Researcher: The target is a DUF2846 domain-containing protein from Azonexaceae: MRSLLVAAAVLTVTGCANVPMGDPARSAEIKKFEPKSELAQIYVCRNSRTMGMGIRPDVELDGKQVAIIPRSTYLYQEVKPGTHTLVVKTLEHDSKMPFTIAAGEQKFFQTWISLGVLSGWGIIDEIDPKAGKECVTAGELLETAQR

The starting nanobody, numbered sequentially, is: QVQLVESGGGLVQAGGSLRLSCAASGNISGAYLRGWYRQTPGSQRELVATIGYLRPGDAGNTNYVDSVKGRFTISGDNAKNTVYLQMSSLKPEDTAVYYCNLVLGNLRLGTAYDYWGQGTQVTVSS

Predicted starting complex, target first:
């Protein structure tokens, strides 16, 4: 008769179980914010605001889904220089952010929820690099969608 | 702490134009959001238009509810601490009380607050 219950019920409490997260080592490298001379770099950061914290917008870049962005996370993309459009999609509204970016340039976008009638709008804006780096540094890296 | 006063509402016939103004008592250059909402009796406030964080030399990112796209234009003048809503091709269904909204403070630290005006009536007759 052998009844040894080793109940190591250690569950992670990340709160992002249904959203793919990126590699922490890659996140540490991205958080060095090193420029790349021939490419442009964008960061989209969902800040820590608790209003609308259960709303997880889809983020699209140039019509393709990149990630679902929960509170206190960020995504990183290398893009060709030129004109692009980010869209933050909620049930209620698709919020658009067109931008132009040059080679070697880094741009930072902040997203957050402004509550609406049914859910809210995913507000998205370009912010100053200092504020953007602070938001990204405090956030966790998302795994971006692969095609 | 920041007070908002809307003006420019009134009675206008369908197809007409109005310009709403929202004068703020303090500096709004750091606002994360400038918005217009509207409300009809018996309904919740509807978000109509937003203009987001303004950087030097930047016109700001704008977004509109679908029902007003191409007819309404939101803008801001940081020097005058004023937000505008230019409304054209007005329809009877645009009749509502229009409220100005700001989100100001420190959004990262959770000390950003919503500020609201008292509203201005817009009535569009057919």
């Amino acid at each position: 008769m052998r009844s040894l219950l080793v109940a190591a019920a250690v569950l992670t409490v990340t709160g992002c179980a249904n959203v793919p997260m990126g590699d922490p080592a890659r996140s540490a490298e991205i958080k060095k914010f090193e420029p790349k001379s021939e490419l442009a770099q964008i960061y989209v950061c969902r800040n820590s605001r608790t209003m609308g914290m259960g709303i997880r917008p889809d983020v699209e870049l140039d019509g393709k889904q990149v990630a679902i962005i929960p509170r206190s996370t960020y995504l990183y993309q290398e893009v060709k220089p030129g004109t692009h459009t980010l869209v933050v999609k909620t049930l209620e509204h698709d919020s658009k952010m067109p931008f132009t970016i040059a080679a070697g340039e880094q741009k930072f976008f902040q997203t957050w929820i402004s509550l609406g009638v049914l859910s809210g709008w995913g507000i998205i804006d370009e912010i100053d690099p200092k504020a953007g780096k602070e938001c990204v540094t405090a956030g966790e890296l998302l795994e971006t969608a692969q095609r | 702490q920041v007070q908002l006063v809307e003006s420019g509402g009134g009675l206008v016939q369908a197809g007409g134009s109005l310009r709403l103004s929202c004068a703020a008592s303090g500096n709004i250059s750091g606002a994360y959001l400038r918005g217009w909402y509207r409300q009809t009796p018996g309904s919740q406030r509807e978000l109509v238009a937003t203009i987001g964080y303004l950087r030097p030399g930047d016109a700001g990112n704008t977004n509109y509810v679908d029902s007003v796209k191409g007819r309404f234009t939101i803008s801001g003048d940081n020097a005058k601490n004023t937000v505008y809503l230019q409304m054209s091709s007005l329809k009877p269904e645009d009749t509502a009380v229009y409220y100005c909204n700001l989100v100001l403070g420190n959004l990262r630290l959770g000390t950003a607050y919503d500020y609201w005006g008292q509203g201005t009536q817009v009535t569009v007759s057919s």

Modeller: All structures and binding changes here are computed predictions, not measurements.

Researcher: What does p.Val103Phe do? This CDR3 valine only grazes target Arg49.

Modeller: Predicted binding is much weaker. The phenylalanine lies against target Asn47 and Arg49, but the nanobody shifts, losing contacts with target Ile123 and Lys96. The ring probably needs more room than this pose allows.

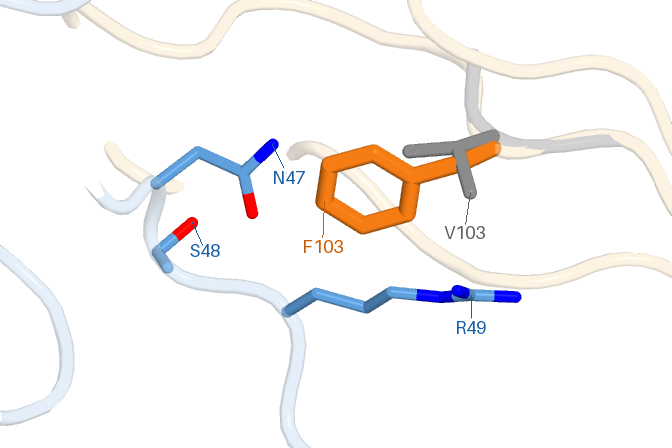
Close-up of p.Val103Phe by target Asn47, Ser48 and Arg49, with the old side chain gray, the new orange and the target blue. Dashes in these pictures mark polar contacts in a single prediction; the text follows the consensus of the predictions, so the two can differ.

Researcher: And p.Gly52Asp, in CDR2? The glycine sits at the edge of target Asp125.

Modeller: The calculation strongly disfavors it and finds no reliable pose. A side chain may crowd this spot, and neighboring carboxylates would repel.

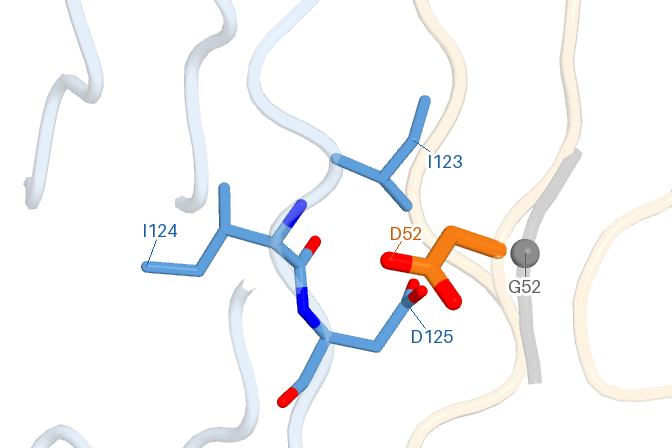
p.Gly52Asp, overlaid on the baseline pose, by target Ile123, Ile124 and Asp125.

Researcher: What about p.Arg55Ala? That CDR2 arginine rests against target Glu126.

Modeller: It is expected to hurt badly, and the binder's placement becomes uncertain. A long, positive side chain plausibly suits this acidic stretch of the target.

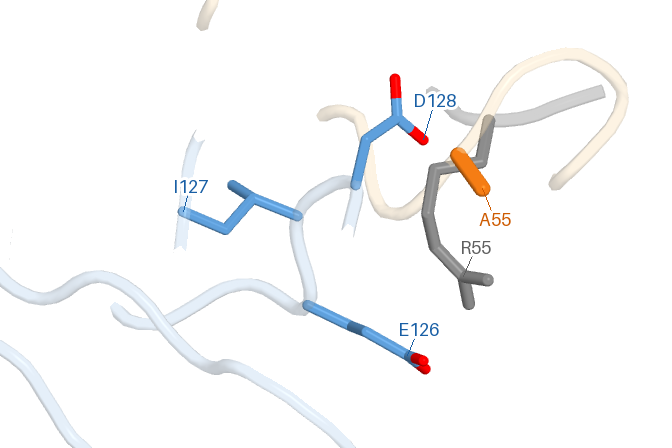
p.Arg55Ala, overlaid on the baseline pose, by target Glu126, Ile127 and Asp128.

Researcher: Take p.Leu33Asn + p.Leu107Gln. Both leucines, in CDR1 and CDR3, touch target Trp112, and Leu33 also meets target Ile123.

Modeller: The modelled interaction gets stronger, making this the baseline. Asn33 stays on Trp112. Gln107 hydrogen-bonds to target Asn47 and Gln110 and lies along the target helix at Ala131, Glu134 and Cys135. Its amide offers bonds leucine cannot, though either substitution could explain the gain.

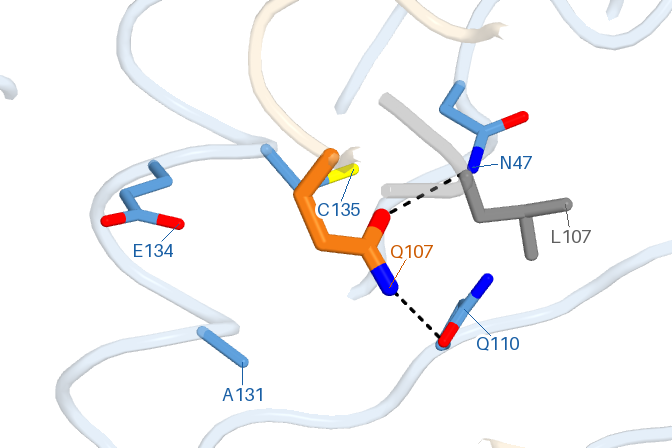
p.Leu107Gln by target Asn47, Gln110, Ala131, Glu134 and Cys135.

Researcher: How does p.Arg108Tyr fare? The CDR3 arginine brushes target Glu134 and Ala138.

Modeller: It is predicted to weaken binding sharply. Tyrosine settles against Glu134, but binder Tyr32 loses its contacts with target Arg49 and Trp112. Positive charge near the glutamate may matter even without close contact.

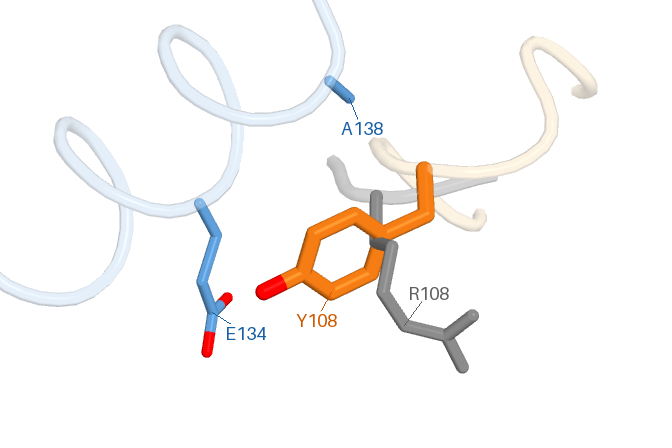
p.Arg108Tyr by target Glu134 and Ala138.

Researcher: Consider p.Gly105Ala + p.Gly110Asn, in CDR3. Gly105 has no consistent partner, and Gly110 skims target Asn47, Ser48 and Arg49.

Modeller: The pair is favored by the calculation and becomes the baseline. Ala105 just reaches Asn47, while Asn110 hydrogen-bonds to Ser48 and target Ser72 and touches target Ala138. The amide may anchor the loop, and replacing glycines may stiffen it; their shares cannot be separated.

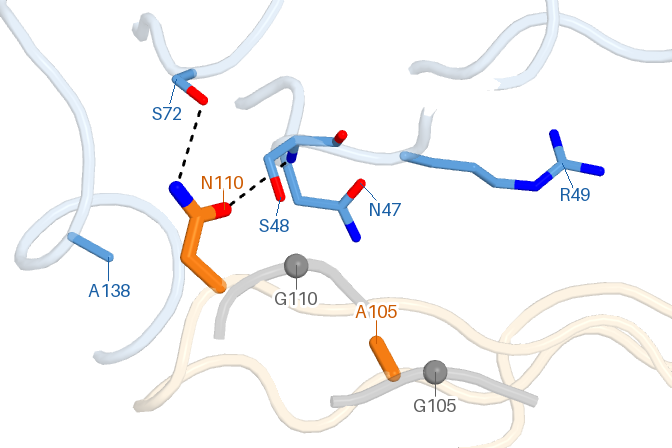
p.Gly105Ala + p.Gly110Asn by target Asn47, Ser48, Arg49, Ser72 and Ala138.

Researcher: What of p.Asn33Met + p.Asn110Leu? Asn33 leans on target Trp112, and Asn110 bonds to target Ser48 and Ser72.

Modeller: The modelled interaction gets far weaker. Met33 still meets Trp112. Leu110 keeps a backbone bond to Ser48, but its side chain cannot hydrogen-bond, which likely contributes.

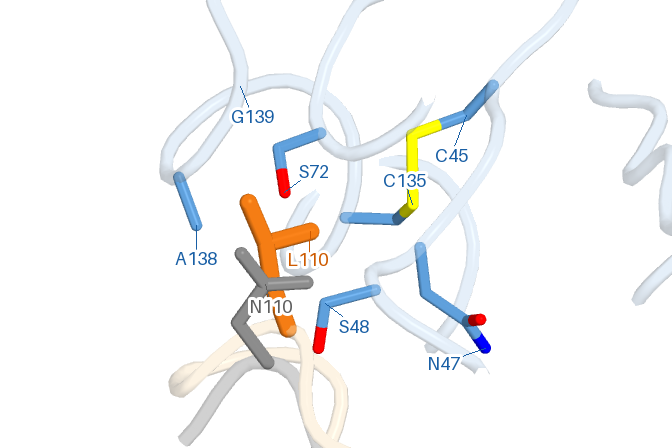
p.Asn110Leu by target Asn47, Ser48, Ser72 and Ala138.

Researcher: And p.Tyr53Gly? This CDR2 tyrosine hardly reaches target Asp125.

Modeller: Predicted binding is essentially unchanged, so the baseline stays. The glycine backbone bonds to Asp125, and the ring appears dispensable.

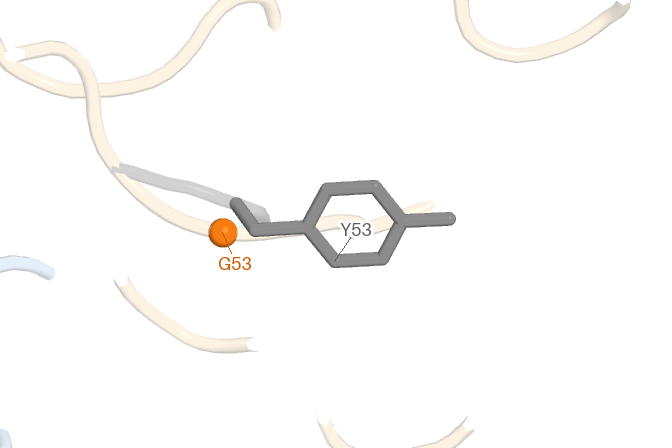
Close-up of p.Tyr53Gly, with no target residue near enough to draw.

Researcher: How about p.Asn33Phe + p.Asn110Ser? Again, the asparagines contact target Trp112 and the target's Ser48 and Ser72, respectively.

Modeller: This is expected to hurt greatly. Phe33 finds no stable partner, and Ser110 holds Ser48 but misses Ser72 and target Ala138. Serine may be too short, although the phenylalanine could also be responsible.

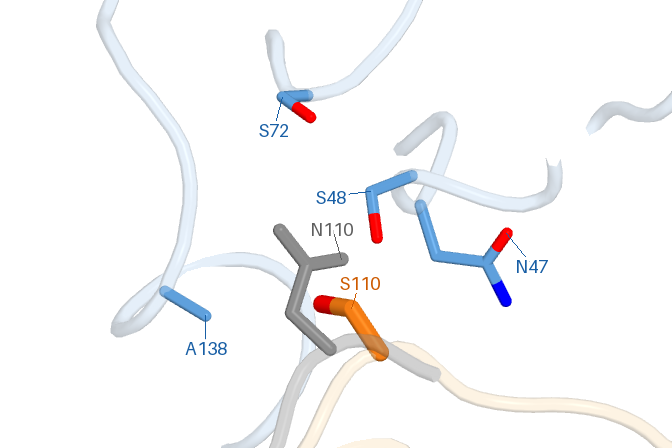
p.Asn110Ser by target Asn47, Ser48, Ser72 and Ala138.

Researcher: Take p.Asn33Asp + p.Gln107Tyr. Asn33 sits on target Trp112; Gln107 bonds to target Gln110 and lines the helix.

Modeller: Predicted binding is far weaker, with no dependable pose to inspect. Bulk against the helix or added charge near target Asp125 could be the cause.

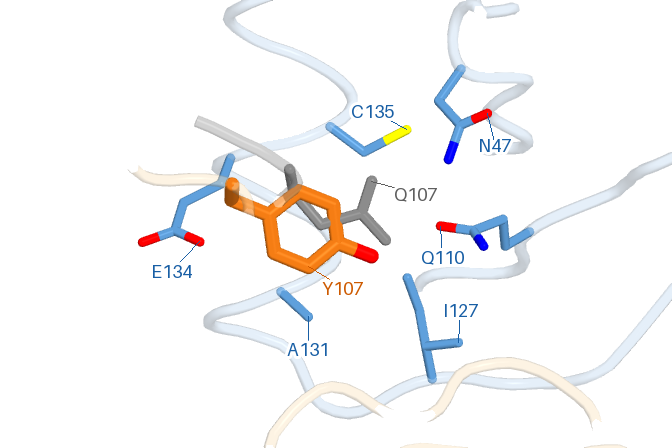
p.Gln107Tyr, overlaid on the baseline pose, by target Gln110, Ala131, Glu134 and Cys135.

Researcher: What about p.Asn33Tyr + p.Gln107Leu, replacing those same residues and their contacts?

Modeller: The calculation heavily disfavors them. Tyr33 keeps target Trp112, but Leu107 retains only target Glu134, and binder Asn110 loses its bond to target Ser72. Glutamine may help position the whole loop, though the tyrosine's effect is not isolated.

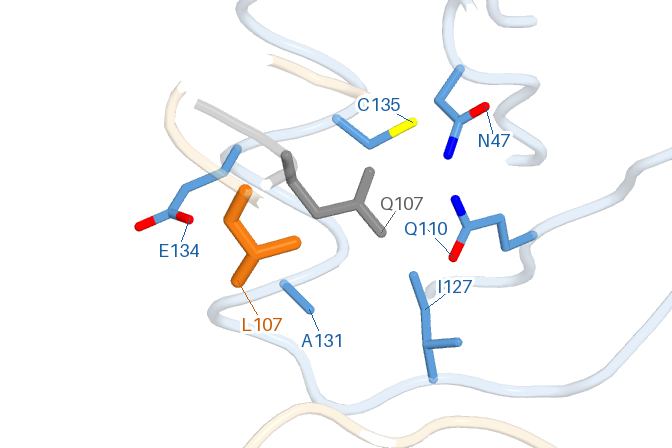
p.Gln107Leu by target Gln110, Ala131, Glu134 and Cys135.

Researcher: And p.Gly52Ser, at the glycine that grazes target Asp125?

Modeller: The modelled interaction gets weaker. Serine bonds to Asp125, but framework Asn61 and Asn63 lose bonds to target Lys96 and His93. Together with the aspartate result, this suggests that even a small side chain displaces neighboring contacts.

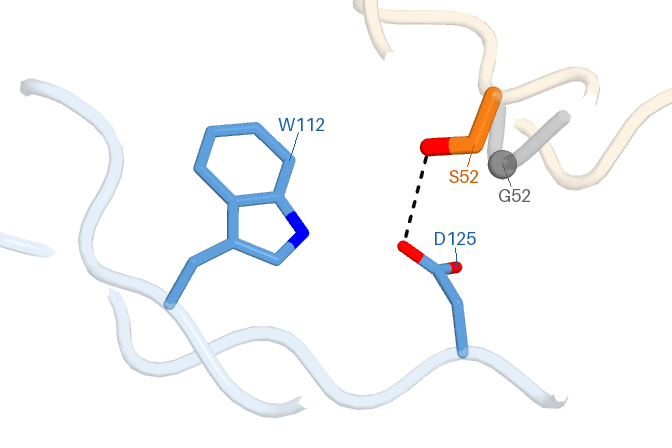
p.Gly52Ser by target Trp112 and Asp125.

Researcher: Consider p.Asn33Asp + p.Ala105Ser. Asn33 touches target Trp112, and Ala105 lightly meets target Asn47.

Modeller: They are predicted to weaken binding. Asp33 bonds to Trp112 and target Ser114, while Ser105 has no lasting contact. Framework Tyr37 loses its own bond to Ser114, so the aspartate may merely trade one interaction for another.

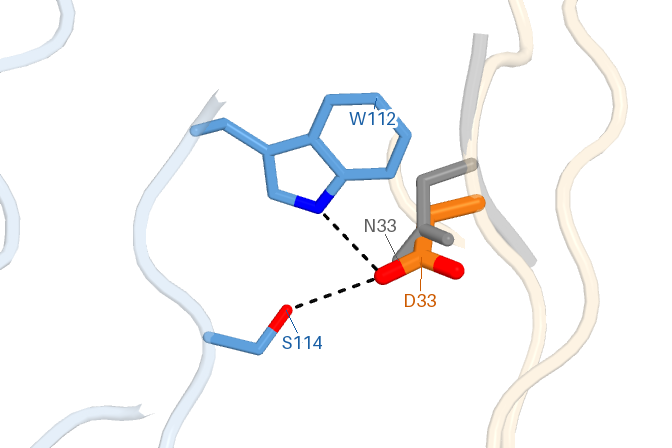
p.Asn33Asp by target Trp112 and Ser114.

Researcher: What does p.Leu54Phe + p.Ala112Pro do? Leu54 in CDR2 has no regular partner; Ala112 in CDR3 rests on target Arg49.

Modeller: The calculation is about neutral, and neither is kept. Phe54 reaches target Glu126 and Ile127, but Pro112 leaves Arg49 and binder Gln107 loses much of its hold. Gains and losses may cancel.

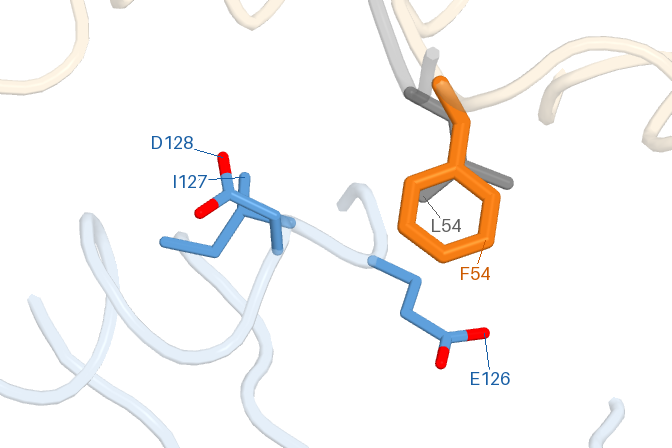
p.Leu54Phe by target Glu126, Ile127 and Asp128.

Researcher: And p.Ala112Ser alone, at that alanine against target Arg49?

Modeller: Predicted binding is stronger, and this becomes the baseline. Serine keeps Arg49 and hydrogen-bonds to target Asn47, while binder Gln107 regains a bond to Asn47. A small hydroxyl seems to complete a polar network without crowding it.

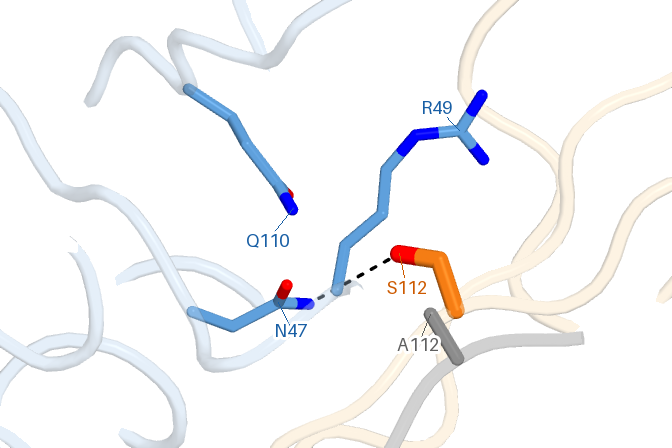
p.Ala112Ser by target Asn47, Arg49 and Gln110.

Researcher: How about p.Tyr32Ile + p.Thr50His? Tyr32 in CDR1 spans target Gln110, Trp112 and Ile127; Thr50 in CDR2 brushes target Ile123.

Modeller: The pair is expected to hurt considerably. His50 presses on Ile123, but Ile32 keeps only Trp112, and framework contacts with target Leu115 and Gly116 are lost. Removing the broad ring or crowding position 50 could unseat the binder.

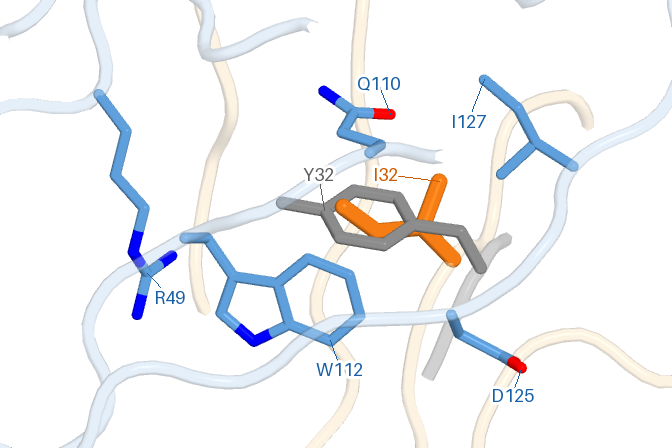
p.Tyr32Ile by target Gln110, Trp112 and Ile127.

Researcher: What of p.Asn33Val + p.Gln107His? Asn33 now touches target Trp112 and bonds to target Asp125, while Gln107 bonds to target Asn47 and Gln110.

Modeller: The modelled interaction gets weaker. Val33 keeps Trp112 and His107 stays on the helix, but those hydrogen bonds disappear, which probably explains the decline.

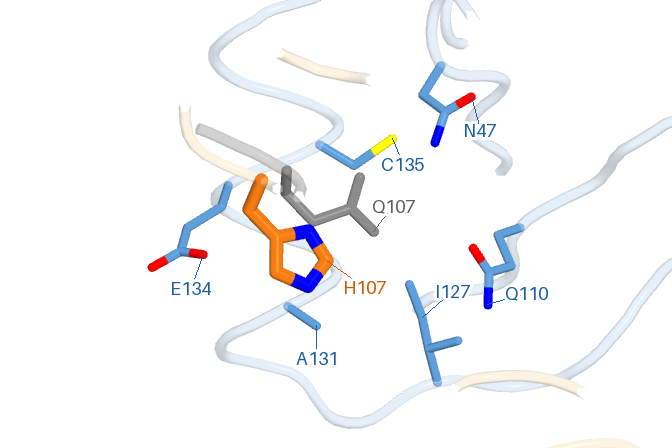
p.Gln107His by target Asn47, Gln110, Ala131 and Glu134.

Researcher: Which design comes out best?

Modeller: The one carrying p.Leu33Asn + p.Gly105Ala + p.Leu107Gln + p.Gly110Asn + p.Ala112Ser, with a confidently modelled interface and far stronger predicted binding than the start: QVQLVESGGGLVQAGGSLRLSCAASGNISGAYNRGWYRQTPGSQRELVATIGYLRPGDAGNTNYVDSVKGRFTISGDNAKNTVYLQMSSLKPEDTAVYYCNLVLANQRLNTSYDYWGQGTQVTVSS

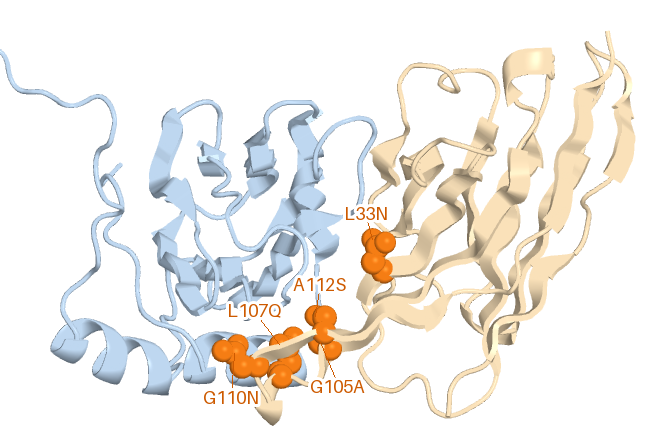
The final complex, target pale blue and binder pale orange, with changed side chains as orange spheres.

Researcher: What does this target want from a binder?

Modeller: The predictions favor a polar CDR3 around target Asn47, Ser48 and Arg49: glutamine at 107, asparagine at 110 and serine at 112, with Asp114 forming a salt bridge to Arg49. In CDR1 they favor Tyr32 and Asn33 over target Trp112. Of these preferences, only Ser112 is supported by a substitution made alone.

The binder's framework carries contacts too: Tyr37, Arg45, Leu47, Val65 and Trp116 cover target Leu115, Gly116 and Trp121, while Asn61 and Asn63 hydrogen-bond to the target's strands.

The calculations argue against a side chain at binder position 52, a bulky ring at 103, and losing the arginines at 55 or 108. They also disfavor every design that replaces the amides at 33, 107 or 110. A new contact is expected to help only if it costs the rest of the interface little.